A minibinder for a RelE/ParE family toxin from Dysgonomonas

Our target is a RelE/ParE family toxin from a type II toxin-antitoxin system in Dysgonomonas. Here is its sequence, which may be a single domain of the protein: MKVVYHRNVAEYLNELVDILYDKEYFGFKEFAYDYVDWIFEQIELSIHRKVKKQAPRHFEKYSQGLSYVVYKRNSNTSWYVFFLKQEDTYLIFYIGNNHNCAQYF

The site has two parts: a helical surface where acidic side chains surround hydrophobic ones, and neighbouring strands that offer backbone hydrogen bonds.

We start from this 91-residue minibinder: MTVAEIAGVSEEEFDTVLRIIQIIAEAEGKPPPTRETAEEALRGYPEFIDTRSPRKALRLRREAFERSGIPRSERTRFNRLLIRIFIGLMQ

In silico complex, binder last:
Amino acid sequence: MKVVYHRNVAEYLNELVDILYDKEYFGFKEFAYDYVDWIFEQIELSIHRKVKKQAPRHFEKYSQGLSYVVYKRNSNTSWYVFFLKQEDTYLIFYIGNNHNCAQYF
Amino acid sequence: MTVAEIAGVSEEEFDTVLRIIQIIAEAEGKPPPTRETAEEALRGYPEFIDTRSPRKALRLRREAFERSGIPRSERTRFNRLLIRIFIGLMQ
Repeated sequence: MKVVYHRNVAEYLNELVDILYDKEYFGFKEFAYDYVDWIFEQIELSIHRKVKKQAPRHFEKYSQGLSYVVYKRNSNTSWYVFFLKQEDTYLIFYIGNNHNCAQYF
Repeated sequence: MTVAEIAGVSEEEFDTVLRIIQIIAEAEGKPPPTRETAEEALRGYPEFIDTRSPRKALRLRREAFERSGIPRSERTRFNRLLIRIFIGLMQ
């Protein structure tokens, strides 16, 4: 099983560290890196085992026919991962949290 | 064929990022990339990226900014280019 990211997703996840770090007033950058690394790890370890759902029409702007899975981080935050599966490869087209995505479901 | 044509950045911005990448390569005991190698990494920057490259780029970018002395307020300006070159070099 192989996971690849659209370049926009890869760049977003790398930039997310800075977004999270700016929210951490005390400079706990280790938490920001651990947070983003958790996202990568969840996808790589488990996307093949998760129940897949059809993405709402809104997300067709990233690609046609996307599936999605949800990773719950805590009671207030879930991460939605939108992908296509081609053979044994998962192509990740978009990632967003519930604050970015929930209105379109 | 200029850096501006490849990545939409100034020559000064590219030169700054190149210096950062070279500092990291030297710190890891690796030959510093040439300007040509970094330009080729941008030209060949793929649409889909293996999961190992973004995770390693995350660590290298952290180290790069720490070693470069670039103020935190200036780092956003260089993030996108630095990420692209690091990922492109690993592809």

A loop and short strand of the binder, residues 45 to 50, run alongside target residues V3 to R7. The binder's fourth and fifth helices lie across the target's helices, bringing arginines to their acidic groups. Each variant is compared with the parent sequence, meaning the best design so far. However plausible they sound, all the structures and binding effects here are computed predictions, and none has been measured.

We begin with F48P, whose predicted binding falls far below that of the parent sequence. Binder F48 sits in the strand, its ring against target V4, H6, L91 and F93. With proline, the binder cannot be placed reliably. Proline removes both the ring and a backbone NH, and it suits strands poorly, so packing and strand geometry may both suffer.

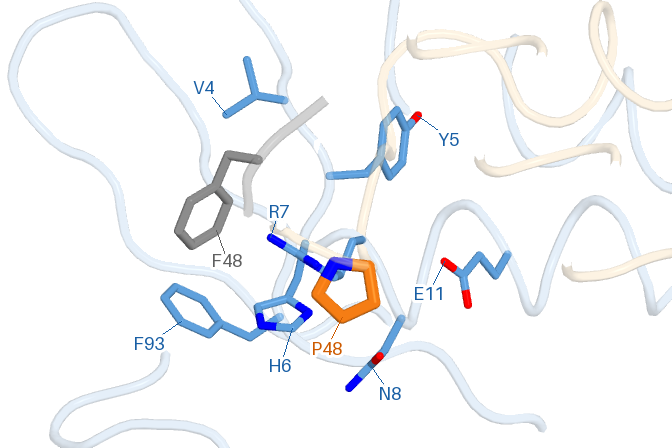
F48P is laid onto the parent's pose near target V4, H6 and F93, with the old side chain gray, the new one orange and target residues blue. In every panel, a dashed line is a polar contact in that particular model; the text follows the consensus of the predictions, so the two can differ.

For R80K, the predicted affinity is essentially unaltered. Binder R80, in the fifth helix, forms salt bridges with target E11 and E15, while the shorter lysine only grazes them. Perhaps a positive charge nearby is enough. We keep the arginine.

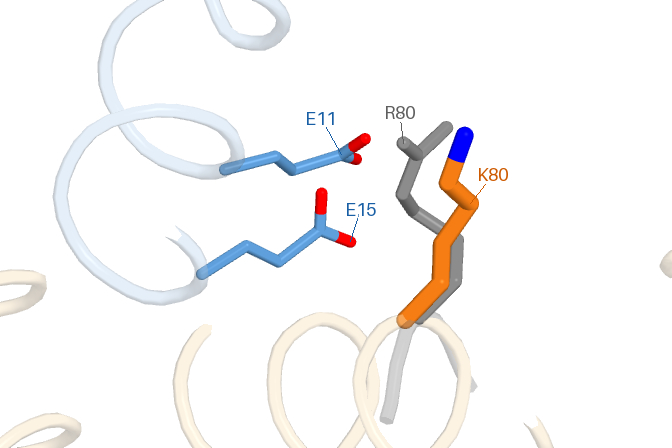
R80K is shown beside target E11 and E15.

Here's what F48E does to this binder: it sharply lowers predicted affinity. The ring's contacts with target V4, H6, L91 and F93 give way to a complex with no dependable arrangement. A likely reason is the cost of stripping water from a carboxylate to set it on a largely nonpolar patch.

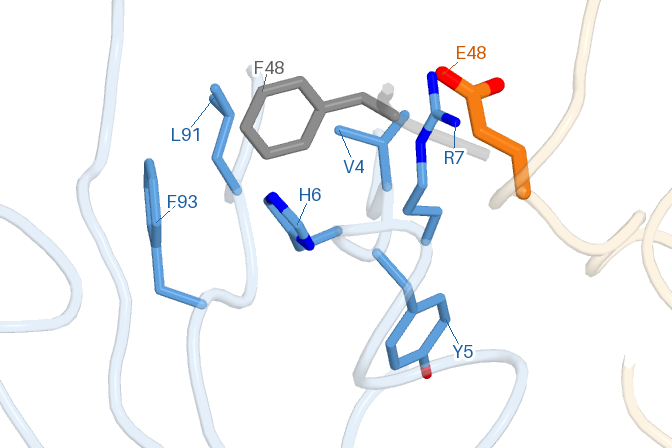
F48E is overlaid on the parent's pose near target V4, H6, L91 and F93.

In the presence of D50W, modelled binding appears greatly diminished. Binder D50, in the strand, only brushes target K2, V3 and V4. The tryptophan lies against target V4, Y5, H6, L91 and F93, and the binder docks differently. Notice that this is largely the patch that binder F48 occupies in the parent sequence. The new ring may compete for it and pull the interface out of register.

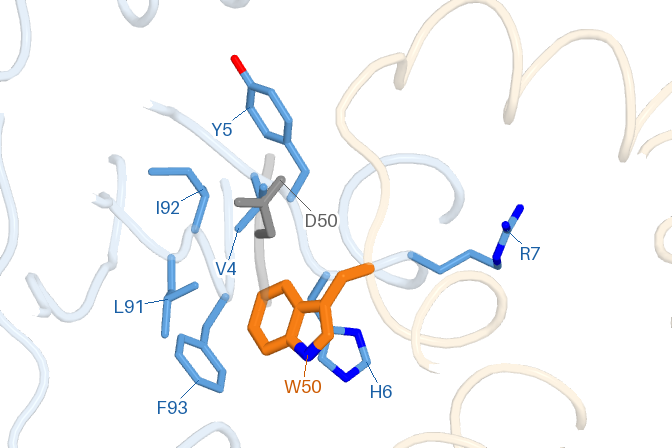
D50W appears with target V4, Y5, H6, L91 and F93, with the old binder laid onto the new pose.

What L58M does, basically, is leave predicted binding as it was. Binder L58, in the fourth helix, rests against target N14, V17, Y33 and V36. Methionine keeps that packing except at V36, and loses a backbone hydrogen bond to N14. Elsewhere, binder T51 loses its backbone pairing with target V3, while binder R55 gains a salt bridge to target E30. A flexible hydrophobic residue of similar size seems acceptable, but leucine stays.

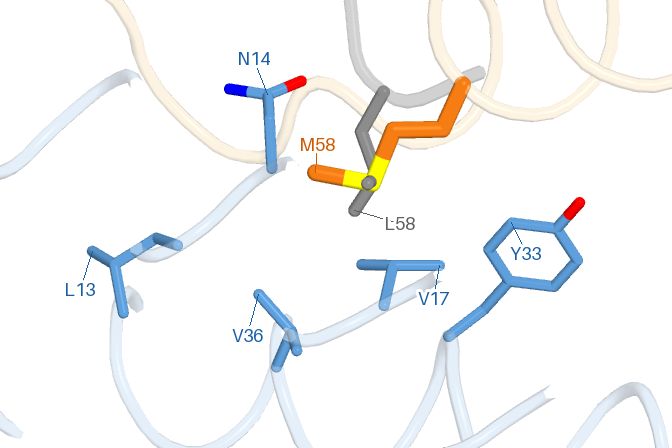
L58M is shown among target N14, V17, Y33 and V36.

The T51S variant is predicted to outperform the parent sequence in binding. Binder T51, at the start of the fourth helix, pairs with the backbone of target V3, contacts target Y5 and E44, and hydrogen bonds to E44. Serine keeps all of this and adds packing against V3 and another hydrogen bond to its backbone. Binder P54 also reaches target Y5. Removing threonine's methyl group may let this junction settle closer. T51S joins the parent sequence.

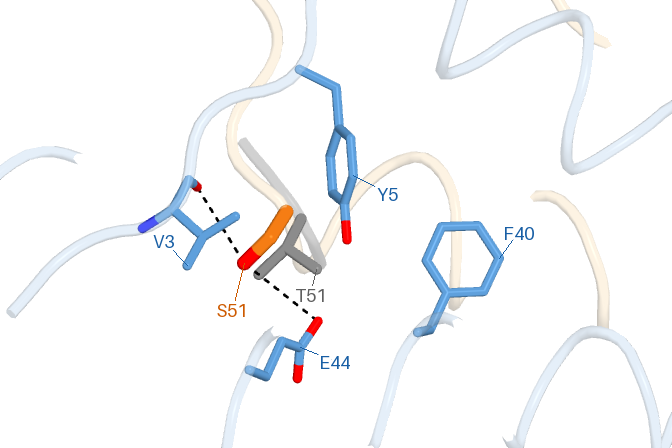
T51S is shown with target V3, Y5, F40 and E44.

For R61W, the expected affinity is severely compromised. Binder R61, in the fourth helix, hydrogen bonds to the backbone of target N14 and forms a salt bridge with target D18. The variant yields no trustworthy placement. Tryptophan cannot supply the charge, and its rigid bulk probably fits this polar spot badly.

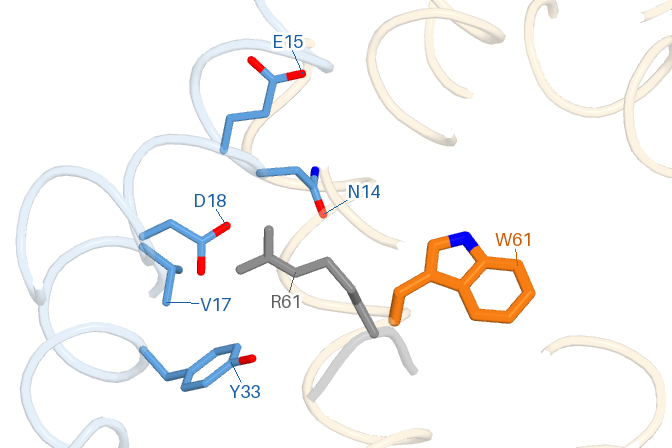
R61W is laid onto the parent's pose near target N14, V17, D18 and Y33.

Here's what R84F does: it lowers computed affinity. Binder R84, in the fifth helix, makes a salt bridge with target E11, which phenylalanine can only lean against. Binder Y45 also loses its hydrogen bond and packing with E11. That suggests this carboxylate is better served by polar partners.

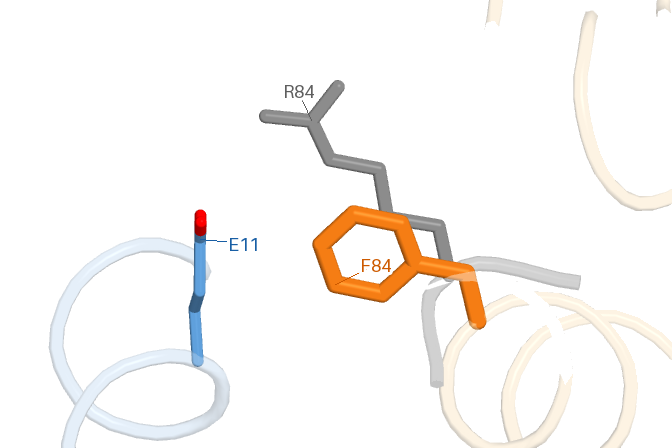
R84F is shown next to target E11.

With I87T present, predicted binding appears unaffected. Binder I87, in the fifth helix, makes only glancing contact with target A10, and threonine has no consistent target partner. Some hydrogen bonds to target N14 are reshuffled, but the position seems peripheral. We leave this mutation behind.

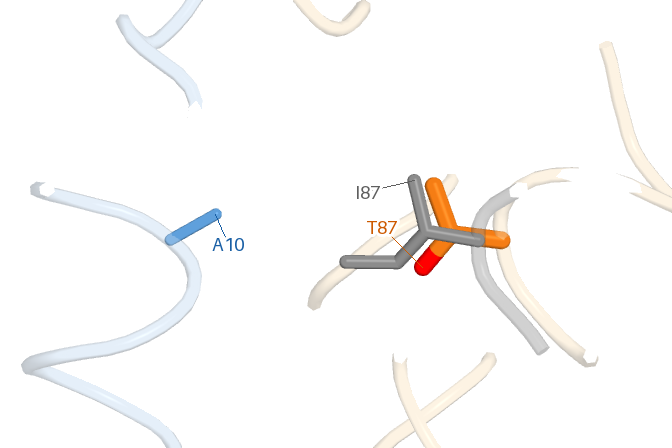
I87T is shown near target A10.

What R55I does is reduce predicted binding. Binder R55, in the fourth helix, forms salt bridges with target D37 and E44 and lies along target F40 and E41. Isoleucine retains only the F40 contact, and binder S51 loses its extra hydrogen bond to target V3. A purely nonpolar side chain plausibly leaves this acidic cluster short of a partner.

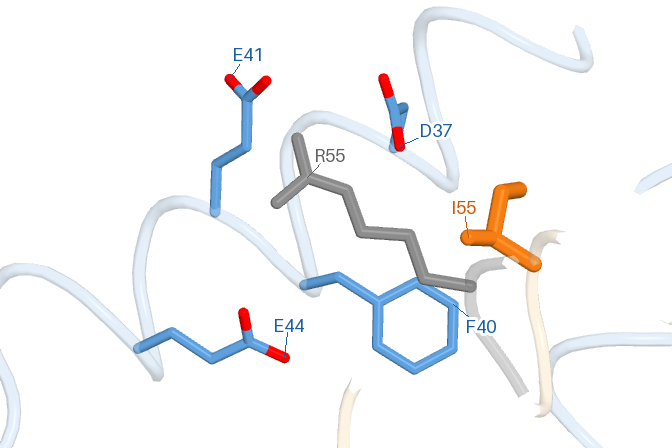
R55I is shown with target D37, F40, E41 and E44.

The I49W variant's modelled binding trails the parent sequence by a wide margin. Binder I49 pairs its strand backbone with target Y5 and rests against target R7. With tryptophan, no convincing complex emerges, so we can only infer that the ring is too bulky for the strands to meet.

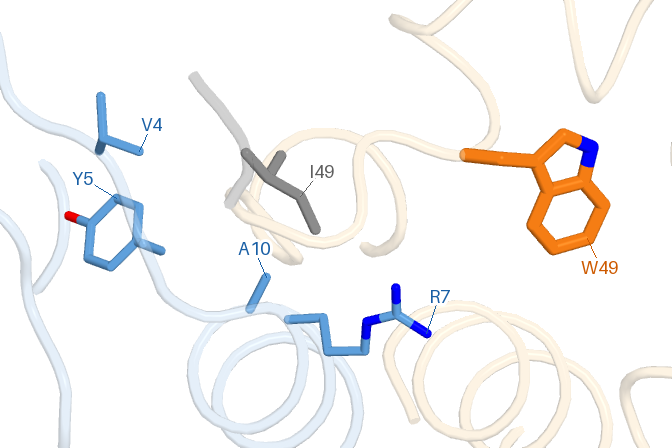
I49W is overlaid on the parent's pose near target V4, Y5, R7 and A10.

For L58W, predicted affinity is compromised. In the current parent sequence, binder L58 touches target N14, V17, Y33, V36 and F40. Tryptophan keeps only V17 and Y33, and farther off, binder S51 loses its hydrogen bonds and packing with target V3. Since methionine is tolerated, size and shape are the likely problem: the ring may prop the helix away from the target.

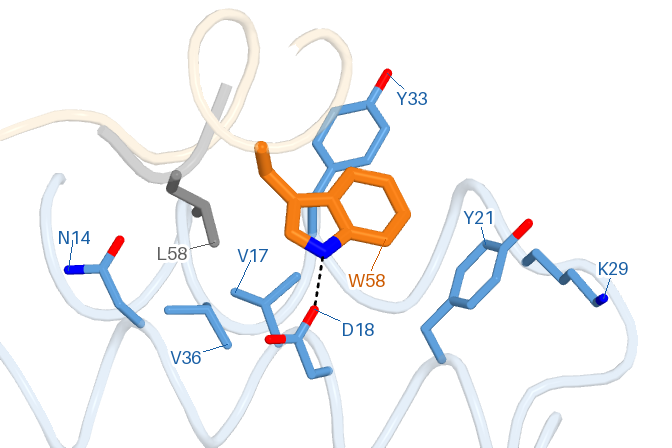
L58W is shown among target N14, V17, Y33 and V36.

Here's what F48W does to this binder: it raises predicted affinity. In the parent sequence, binder F48 covers target H6, L91 and F93. Tryptophan holds these and extends to target V4, Y5 and I92. Meanwhile, binder R61 gains hydrogen bonds to target N14 and Y33, as binder P54 and L58 lose theirs to N14. The larger ring seems to cover this broad patch more fully. We carry F48W forward along with T51S.

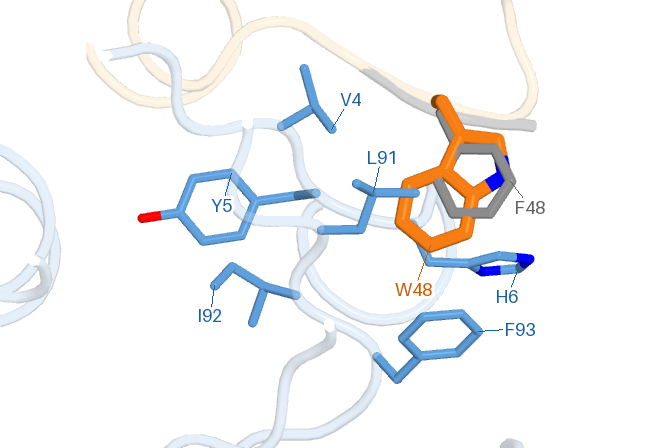
F48W is shown against target V4, Y5, H6, L91, I92 and F93.

In the presence of W48V, computed binding appears diminished. Of the patch that binder W48 covers, valine reaches only target V4 and L91, and binder E47 loses its packing with target H6. Valine is hydrophobic and comfortable in a strand, so the shortfall probably comes from its small surface.

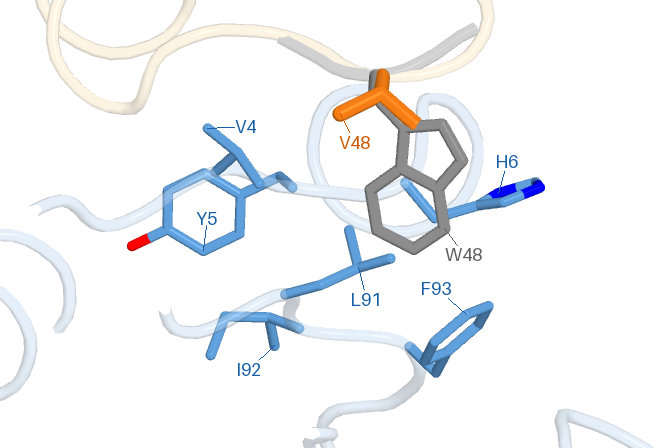
W48V is shown with target V4, H6, L91 and F93.

What D50E does, basically, is reduce expected binding. Binder D50 skims target K2, V3 and V4, and glutamate skims only V3 and V4. Binder S51 loses its hydrogen bond to target E44, while binder R62 gains a salt bridge to target E30. The direct contacts explain little. Aspartate may help shape the turn from strand to helix, as it often does just before a helix.

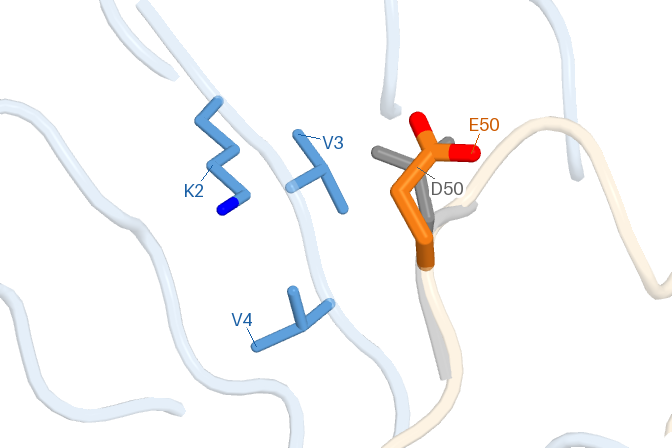
D50E is shown beside target K2, V3 and V4.

The I49V variant's predicted binding parallels that of the parent sequence. The binder's backbone pairing with target Y5 survives, and the packing shifts from target R7 to Y5. Both residues are compact and beta-branched, which likely suits this strand position better than tryptophan does. Isoleucine stays.

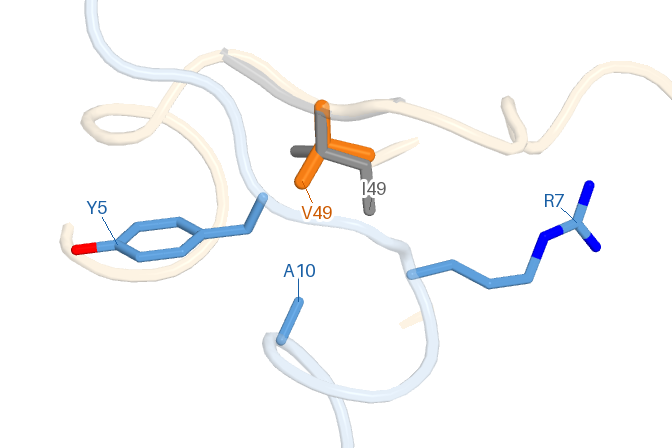
I49V is shown with target Y5, R7 and A10.

For R52N, the modelled affinity is weakened. Binder R52, early in the fourth helix, has only marginal contact with target E44, and asparagine has no lasting contact at all. The effect may be indirect, because binder S51 and P54 both come away from target Y5, and S51 loses its hydrogen bond to E44. Removing a positive charge near an acidic surface could also contribute.

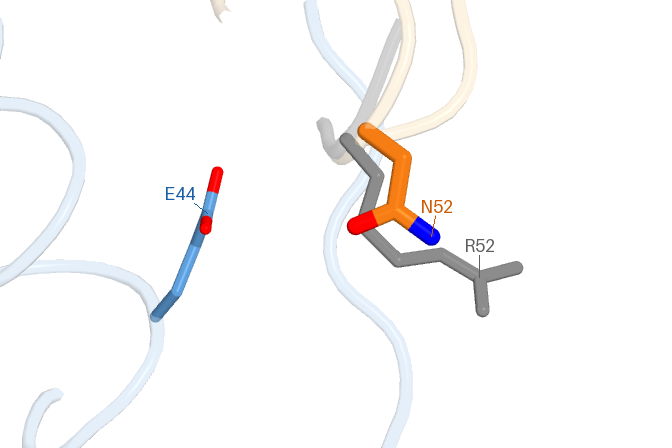
R52N is shown near target E44.

Here's what R80K does now that the parent sequence carries T51S+F48W: it keeps predicted affinity about the same. Binder R80's salt bridge with target E15 gives way to faint contacts with target E11, N14 and E15. Once again, retaining the charge may be sufficient, and we keep the arginine.

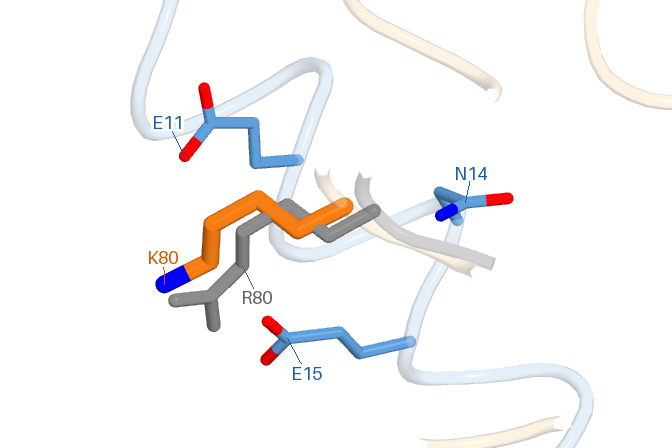
R80K is shown with target E11, N14 and E15.

In the presence of R55Q, predicted binding appears unaffected. Binder R55 here forms salt bridges with target D37, E41 and E44. Glutamine gives those up but hydrogen bonds to D37 and stays against target F40, while binder R72 gains a salt bridge to target D22. Set beside R55I, made in an earlier parent, this suggests that polarity matters here more than a full charge. The mutation is not carried forward.

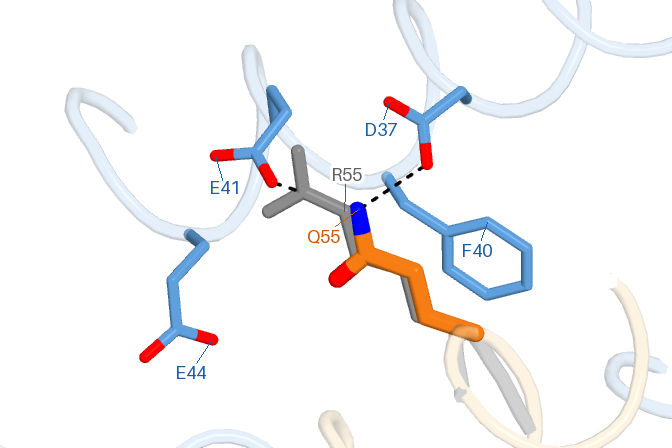
R55Q is shown with target D37, F40, E41 and E44.

The best design overall is therefore T51S+F48W. It is predicted to bind far better than the starting design, and its interface is modelled with confidence.

Here is its sequence: MTVAEIAGVSEEEFDTVLRIIQIIAEAEGKPPPTRETAEEALRGYPEWIDSRSPRKALRLRREAFERSGIPRSERTRFNRLLIRIFIGLMQ

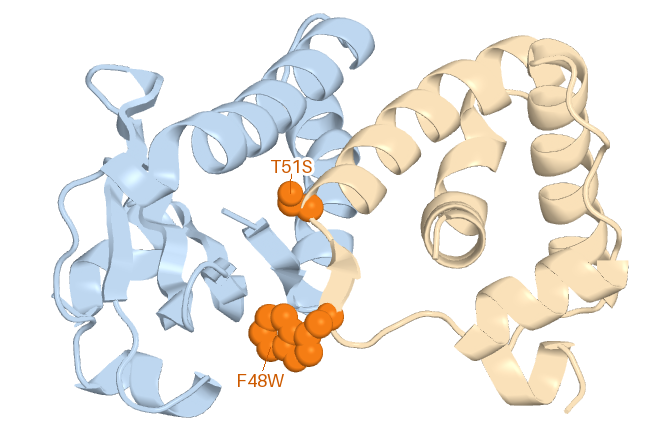
The whole final complex has the target in pale blue and the binder in pale orange, with the side chains changed by T51S+F48W as orange spheres.

So what does this target want from a binder? Along its strands, the predictions favor a large aromatic residue at binder position 48, with tryptophan the best of those tried, covering target V4 to H6 and L91 to F93. They favor compact isoleucine or valine at binder position 49, pairing with target Y5, and serine at binder position 51, hydrogen bonding to target V3 and E44. They also favor keeping binder D50 and R52, although these make little direct contact.

Along the target's helices, the predictions favor a medium-sized hydrophobic residue, leucine or methionine, at binder position 58, with polar partners for the acids around it. On the binder, that means R61 for target D18, R84 for target E11, arginine or glutamine at position 55 for target D37, and arginine or lysine at position 80 near target E15.

The binder residues they disfavor are proline, glutamate or valine at 48, nonpolar replacements at 55 and 84, and tryptophan at 49, 50, 58 or 61. Among the positions tried, added bulk improves predicted binding only at 48, where the target offers a broad patch to receive it.